# Antibody replacements at the surface of FlbT

The binder covers a patch of Hyphomonas FlbT, a flagellar biosynthesis repressor, made of helices, adjoining loops and a little strand, with polar and hydrophobic side chains both on offer. It is an antibody Fv, numbered sequentially along each chain shown. All structures and binding outcomes here are computed predictions, and none is measured in an experiment.

Target sequence: MPLKLSLKPGETFVVNGAVVRNGDRRGVLLLENQARVLREKDILRPTDATTPVRRAYFAVMQMYLLGEIDGPAYTQAAEAITTLLATVQSPAEREAVLEISADVAAADLYRALSRCRKLMALETNGAG

Starting antibody: VH: QVQLQESGPGLVKPSETLSLTCTVSGFPVSRSHWHWVRQAPGKGLEWLGVISVSGFPYYNTPFTSRLTISVDTSKNQFSLKLSSVTAADTAVYYCARDEDYALAHWGQGTLVTVSS VL: EIVLTQSPDFQSVTPKEKVTITCRASQSVLRDLHWYQQKPDQSPKLLIKHASILHSGIPSRFSGSGSGTDFTLTINSLEAEDAATYYCQQTFLQPFTFGQGTKLEIK

Predicted structure:
Amino acid sequence: MPLKLSLKPGETFVVNGAVVRNGDRRGVLLLENQARVLREKDILRPTDATTPVRRAYFAVMQMYLLGEIDGPAYTQAAEAITTLLATVQSPAEREAVLEISADVAAADLYRALSRCRKLMALETNGAG
Amino acid sequence: QVQLQESGPGLVKPSETLSLTCTVSGFPVSRSHWHWVRQAPGKGLEWLGVISVSGFPYYNTPFTSRLTISVDTSKNQFSLKLSSVTAADTAVYYCARDEDYALAHWGQGTLVTVSS
Amino acid sequence: EIVLTQSPDFQSVTPKEKVTITCRASQSVLRDLHWYQQKPDQSPKLLIKHASILHSGIPSRFSGSGSGTDFTLTINSLEAEDAATYYCQQTFLQPFTFGQGTKLEIK
């Protein structure tokens, strides 16, 4: 399934290890084939993975960017997700974590990352 | 001024555990990320791991089963334990402080020799 | 893991000349690449952080450039004290990795 990327002026991405910067105008790219794509703003540095949801995001992000869908990388992600599941309190959050787990098991890592970001956004806003 | 000093036994027998401590001066150990890096004689630098400000460790892949990094806030120290050592673990071991994701502060290093 | 390959491994250089050392990453590290200098029997010293930012106290003859996969450390007008081994390091993804090193000697 093609991935659609909406581009803001000057926005930077990583695409299969290449750094790509959009020009001065809004645009849309369709990636016709499987590719490892992440916006620069969505990249979490390892030392900023300081909460259970951020650790889960980072573990899945490493699987995705490195192209490693099983083995130690998967185990690390599964452990981080299990820890996250144990810490969330609302039924809605629990459902979201289970969906992340299912996406990781199915190697739909891009979608898993998107779901993690929604949970991470709740941390910074606090009040719900 | 941040200062780091490694300490521990310089000689460790094969199959035993290598244990080192980094004593931190001039900065609270609880307020930063702390790294261990080693260098075998005549070789390049090898990153071993980091312990984050949250207390969560990340280890280099070959060491995940043998390496433990921990923090002692009461002594303002962090430490390294490497189990089941062999001669390949003979190296100078450095502790370092992460500043802006770069290793801006390093200890002077301590040589650990693994020999029977 | 992300492999960093430095070039050259070794270089014998004349004082006052310009020296260029390269570091190539096996995949993008964005700008999360740092350069260190290590003199014999000493700890590494941070020179350049985040590809191009000169660390405090480092002489202006040192500079860095690049992003993504290709990075360069430049020493303008080499001095005798610059004889050392130089390492690049990426801190984009774990495990963090160093290049194999570039040894500079004075002719």

Each candidate is compared with the reference, the best design so far, beginning with the starting antibody.

## Heavy-chain Y101H and light-chain D32N

Do these replacements increase binding, decrease it or leave it unchanged? Predicted binding decreases sharply, and the reference stays.

In the reference, heavy-chain Y101 in CDR-H3 lies against target R45, T47 and D48 and hydrogen-bonds to D48. Light-chain D32 in CDR-L1 forms a salt bridge with target R45. The candidate cannot be placed reliably, so its contacts are unknown. The lost negative charge, the smaller ring or both could be responsible.

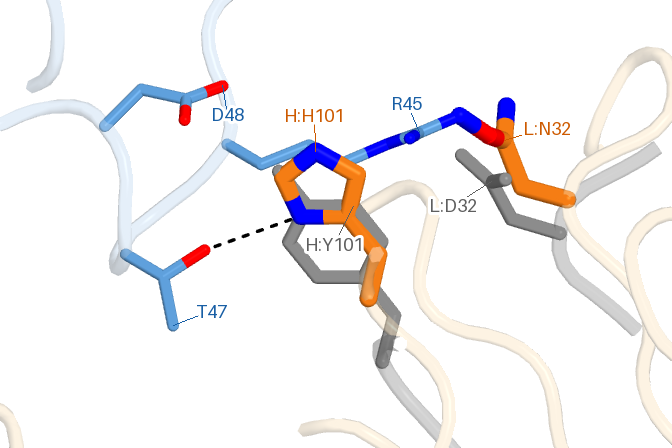
Heavy-chain Y101H and light-chain D32N, with old side chains in gray, new ones in orange and target R45, T47 and D48 in blue. These views use one predicted model apiece and draw its polar contacts as dashes; the description keeps to bonds found in a majority of the models.

## Heavy-chain F56Y

Is F56Y worth synthesizing for tighter binding? Probably not; predicted binding is about the same, so phenylalanine remains.

Either ring at this CDR-H2 position rests against target R55. Aromatic rings suit arginine's flat, charged end, and the added hydroxyl appears to contribute little.

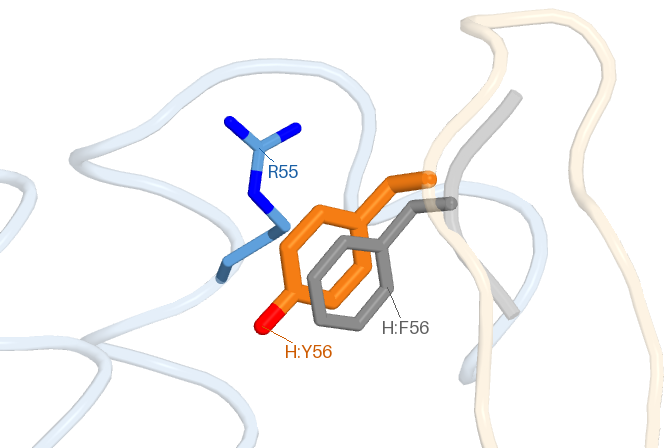
Heavy-chain F56Y beside target R55.

## Light-chain Q94N

Should Q94N take priority when choosing binders to make? Yes; predicted binding rises greatly, and this candidate becomes the reference.

Glutamine in CDR-L3 touches target P46 and F58 and makes a backbone hydrogen bond to target Q62. Asparagine, one carbon shorter, keeps that bond and the F58 contact but leaves P46. The contacts alone do not explain the gain, though a shorter side chain may fit more easily.

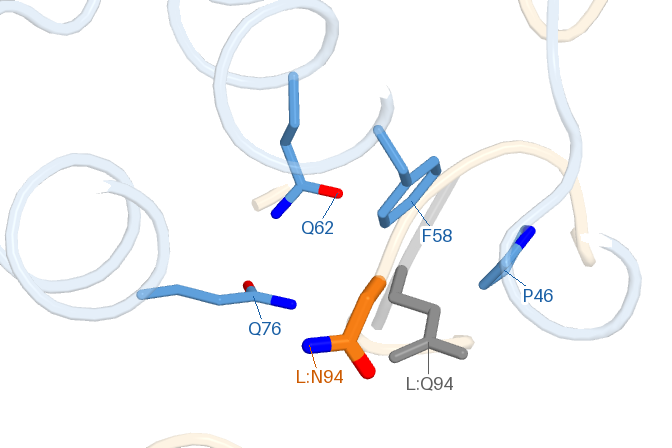
Light-chain Q94N with target P46, F58, Q62 and Q76.

## Light-chain F92T

Does F92T weaken or strengthen the binder's grip? It weakens the predicted grip and is set aside.

The CDR-L3 phenylalanine sits against target I43 and L65, whereas threonine only grazes target R45, P46 and F58. Light-chain Q27 also loses contact with target L66. A small polar side chain probably cannot cover this hydrophobic patch as the ring does.

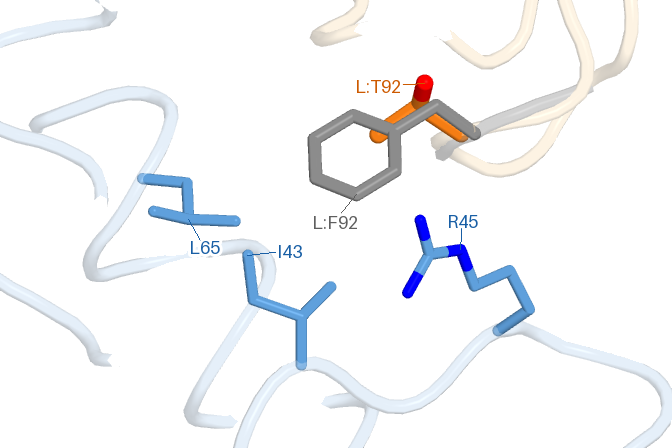
Light-chain F92T near target I43, R45 and L65.

## Heavy-chain Y101Q and light-chain N94L

Does this pair disrupt association with FlbT? No, modelled association is essentially unaffected, and the reference stands.

Heavy-chain Q101 still touches target R45 but lacks tyrosine's packing and hydrogen bond with target D48. Light-chain L94 keeps asparagine's contacts and adds target P46, while heavy-chain Y58 slips off target F58. Both replacements may be tolerated, or their effects may cancel.

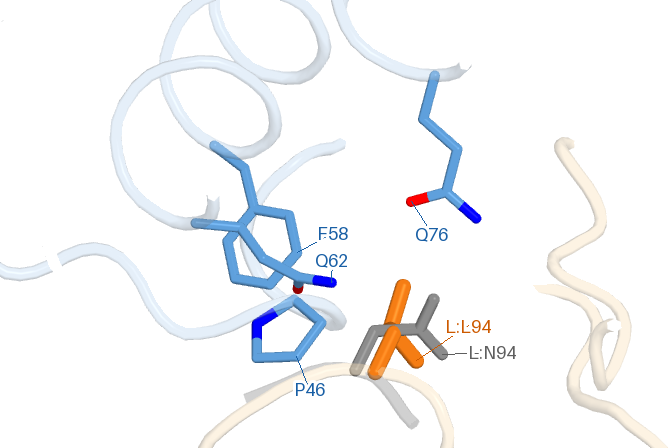
Light-chain N94L with target P46, F58, Q62 and Q76.

## Light-chain N94L

Is binding increased, decreased or unchanged by N94L alone? It is predicted to be about unchanged, so asparagine stays.

Leucine again adds target P46 while keeping F58 and the backbone bond to Q62. Light-chain Q27 trades contact with target L66 for a hydrogen bond to the target L65 backbone, and heavy-chain V50 and Y58 lose target T47 and F58, respectively. The amide at light-chain 94 seems dispensable. Comparison with the preceding candidate also suggests that heavy-chain Y101Q costs little.

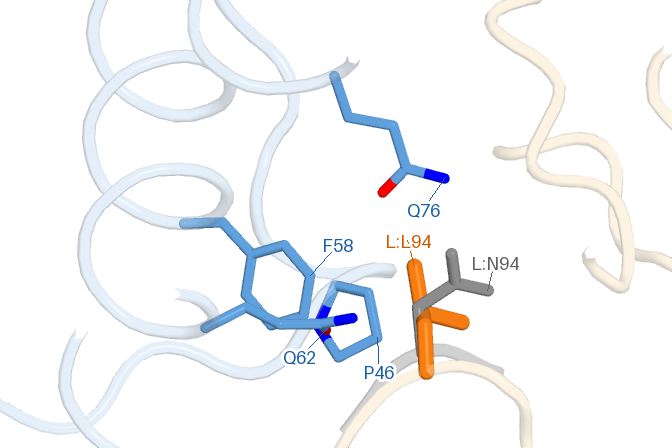
Light-chain N94L beside target P46, F58, Q62 and Q76.

## Heavy-chain Y58N

Is the Y58N candidate worth making if the goal is tighter binding? No, it is predicted to bind far worse, and tyrosine is retained.

This CDR-H2 ring lies against target P46 and F58, while asparagine finds no lasting contact. Proline and phenylalanine offer nonpolar faces to an aromatic partner, and a short amide probably lacks the reach and surface to engage them.

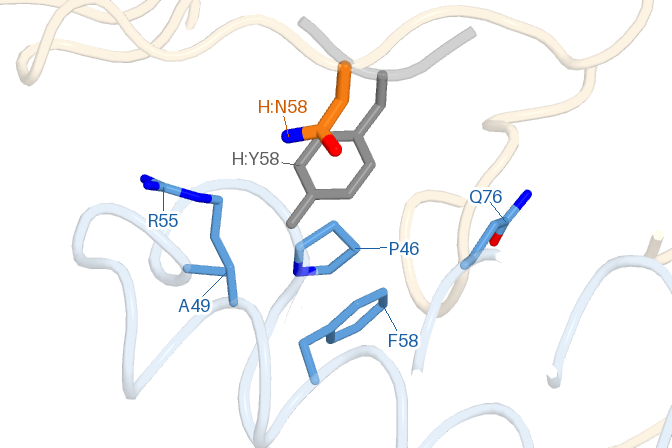
Heavy-chain Y58N with target P46, A49, R55 and F58.

## Light-chain N94T

Does N94T deserve priority? Yes; computed binding rises, and this candidate is the new reference.

Threonine preserves the contact with target F58 and the backbone bond to target Q62, adding packing against P46 and a further hydrogen bond to Q62. Leucine also reaches target P46 without benefit, so threonine's compact, branched shape or its hydroxyl is the likelier explanation.

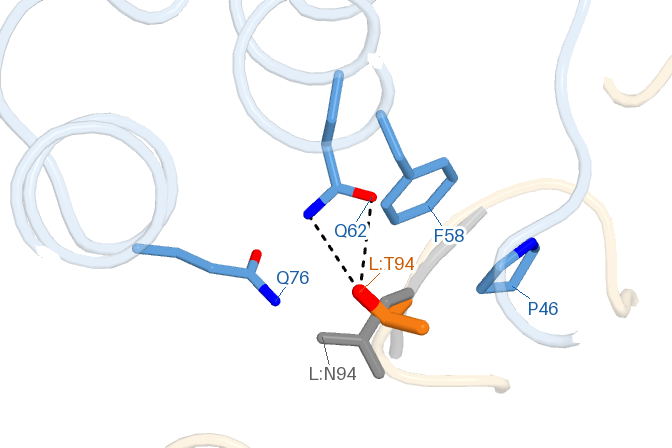
Light-chain N94T among target P46, F58, Q62 and Q76.

## Heavy-chain S52N and D98E

Do S52N and D98E loosen or tighten the grip? Together they tighten the predicted grip, and both join light-chain T94 in the reference.

Heavy-chain S52 in CDR-H2 and D98 in CDR-H3 scarcely reach target T47. Their longer replacements both settle against it, with the glutamate hydrogen-bonding to T47 and the asparagine to the target A49 backbone. Heavy-chain S54 also gains a hydrogen bond to the target T50 backbone. Extra reach plausibly helps, but neither replacement can be credited separately.

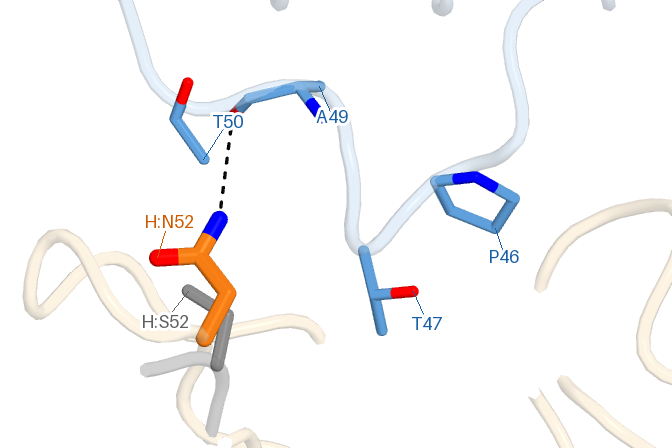
Heavy-chain S52N with target P46, T47, A49 and T50.

## Light-chain T94R

Does T94R disrupt association? Yes, modelled association suffers severely, so threonine stays.

Both residues touch target P46 and F58 and make the backbone bond to Q62; threonine's additional bond is absent from the current reference. The differences lie elsewhere: heavy-chain V50 and N52 leave target T47, and N52 loses its bond to target A49. Heavy-chain Y101 gains target T47 and light-chain L93 gains target L65, apparently without compensating. Accommodating a long, charged arginine may shift the antibody's seating.

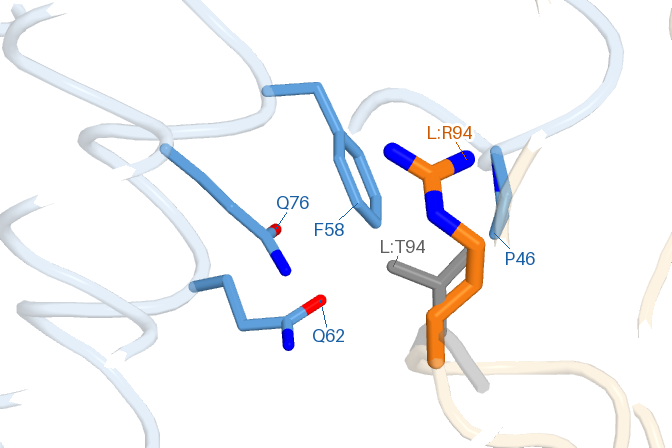
Light-chain T94R with target P46, F58, Q62 and Q76.

## Heavy-chain N52R and F56N

Does binding go up, go down or hold steady with this pair? Predicted binding goes down, and neither replacement is kept.

Arginine touches target T50 in place of asparagine's contacts with T47 and A49. Heavy-chain N56 exchanges ring packing on target R55 for a backbone hydrogen bond. Heavy-chain S54 loses target T50, although contacts appear elsewhere, including a bond from heavy-chain H33 to the target T47 backbone. Either the rearranged polar contacts or the missing ring could explain the decline.

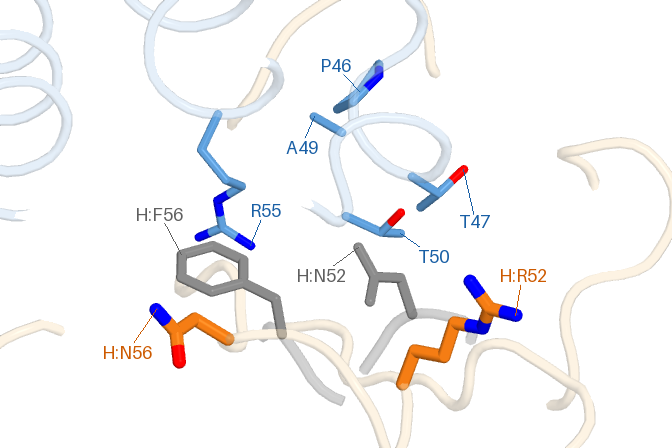
Heavy-chain N52R and F56N near target T47, A49, T50 and R55.

## Light-chain D32N and L93Y

Would this candidate be worth synthesizing for higher affinity? No, it is expected to bind worse, and the reference holds.

Light-chain N32 still touches target R45, but a neutral hydrogen bond replaces the salt bridge. In CDR-L3, tyrosine keeps leucine's contacts with target Q62 and L66 and swaps F58 for L65. Heavy-chain S54 loses its bond to target T50. Both candidates containing D32N fare poorly, suggesting that the charge matters, though neither isolates it.

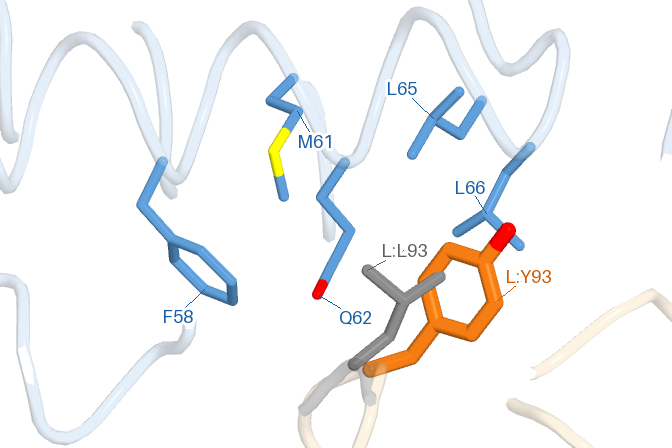
Light-chain L93Y with target F58, M61, Q62, L65 and L66.

## Heavy-chain E98Q

Is there reason to prioritize E98Q? Not particularly; computed binding is about the same, and glutamate remains.

Glutamine has similar reach and, like glutamate, touches target T47 and hydrogen-bonds to it. With this neutral partner, the negative charge appears unnecessary.

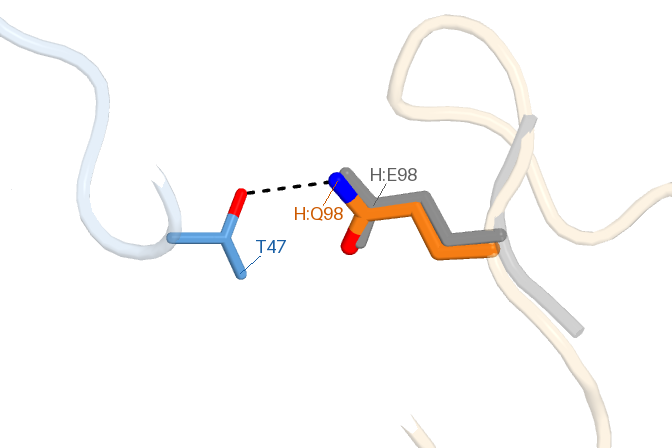
Heavy-chain E98Q beside target T47.

## Heavy-chain H33Q and N52Q

Do these replacements strengthen or weaken the hold on FlbT? They weaken the predicted hold and are not carried forward.

In CDR-H1, histidine's packing against target T47 gives way to a hydrogen bond to that residue's backbone. Heavy-chain Q52 bonds to the target P46 backbone instead of engaging T47 and A49. Heavy-chain V50 and Y58 lose target T47 and P46, respectively, and heavy-chain S54 loses its bond to target T50. These losses seem to outweigh new packing elsewhere, but either replacement could be responsible.

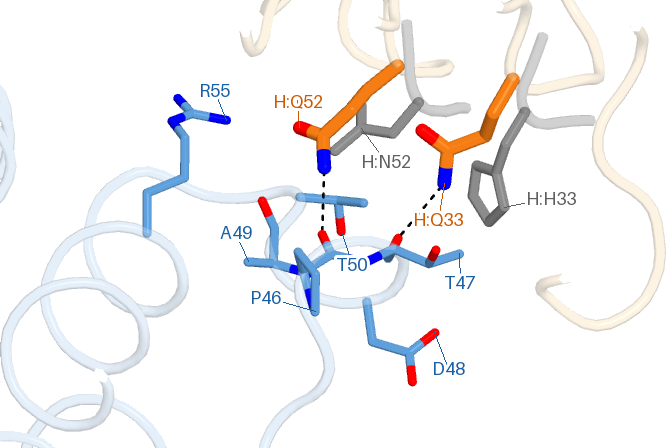
Heavy-chain H33Q and N52Q with target P46, T47, A49 and T50.

## Heavy-chain S54L and light-chain L30R

Is association disrupted by this pair? Yes, the predicted disruption is large, and the reference is retained.

In the reference, heavy-chain S54 in CDR-H2 touches target T50 and bonds to its backbone, while light-chain L30 in CDR-L1 meets target V14. The candidate has no dependable modelled arrangement. Leucine lacks serine's hydroxyl, and arginine brings charge to a hydrophobic contact, so either might be harmful.

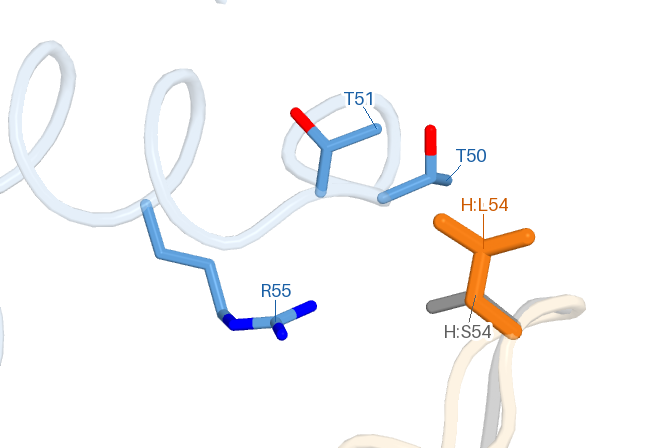
Heavy-chain S54L laid onto the reference's pose, with target T50, T51 and R55.

## Heavy-chain F56Y and light-chain F96L

Do these replacements raise binding, lower it or leave it level? Predicted binding stays about level, and neither is adopted.

Heavy-chain Y56 preserves the ring contact with target R55. Light-chain F96 in CDR-L3 rests on target P46 and T47, whereas leucine merely brushes P46. Light-chain Q27 gains contact with target L66, which may offset the loss, or the CDR-L3 ring may simply contribute little.

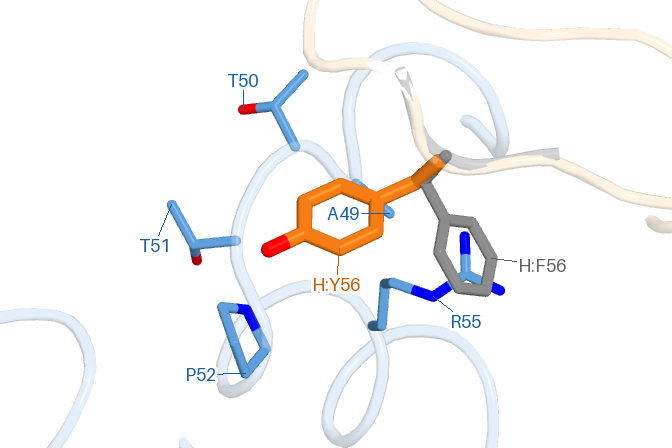
Heavy-chain F56Y near target A49, T50, P52 and R55.

## The final design and what FlbT favors

The best design carries light-chain Q94T and heavy-chain S52N and D98E. It is predicted to bind far better than the start, with a confidently modelled interface.

Final antibody: VH: QVQLQESGPGLVKPSETLSLTCTVSGFPVSRSHWHWVRQAPGKGLEWLGVINVSGFPYYNTPFTSRLTISVDTSKNQFSLKLSSVTAADTAVYYCAREEDYALAHWGQGTLVTVSS VL: EIVLTQSPDFQSVTPKEKVTITCRASQSVLRDLHWYQQKPDQSPKLLIKHASILHSGIPSRFSGSGSGTDFTLTINSLEAEDAATYYCQQTFLTPFTFGQGTKLEIK

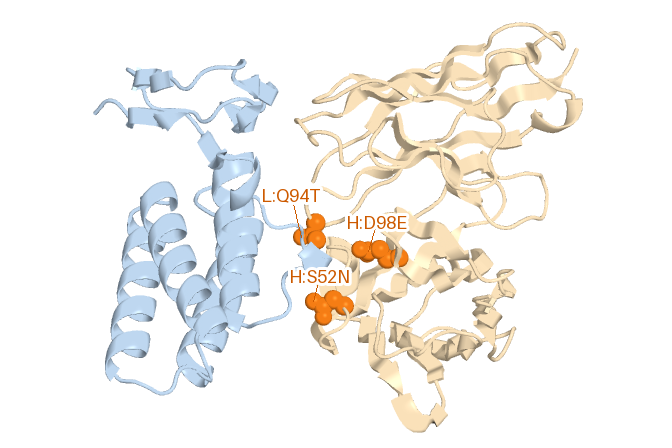
The final complex, with FlbT in pale blue, the antibody in pale orange and side chains that differ from the start as orange spheres.

The predictions favor aromatic rings at heavy-chain 58, against target P46 and F58, and at light-chain 92, against target L65. Small polar replacements fare poorly at both. Light-chain 94 does best with compact threonine, followed by asparagine or leucine, while the longer glutamine and arginine are best avoided.

Along target T47 to T50, the predictions favor polar side chains of suitable reach: heavy-chain N52 together with glutamate or glutamine at heavy-chain 98. Beside target R55, heavy-chain 56 accepts phenylalanine or tyrosine.

Paired replacements give more tentative support for keeping light-chain D32 opposite target R45, light-chain L30 and L93 on their largely hydrophobic contacts, and heavy-chain H33 and S54 against target T47 and T50. They also caution against lengthening heavy-chain 52 to glutamine or arginine.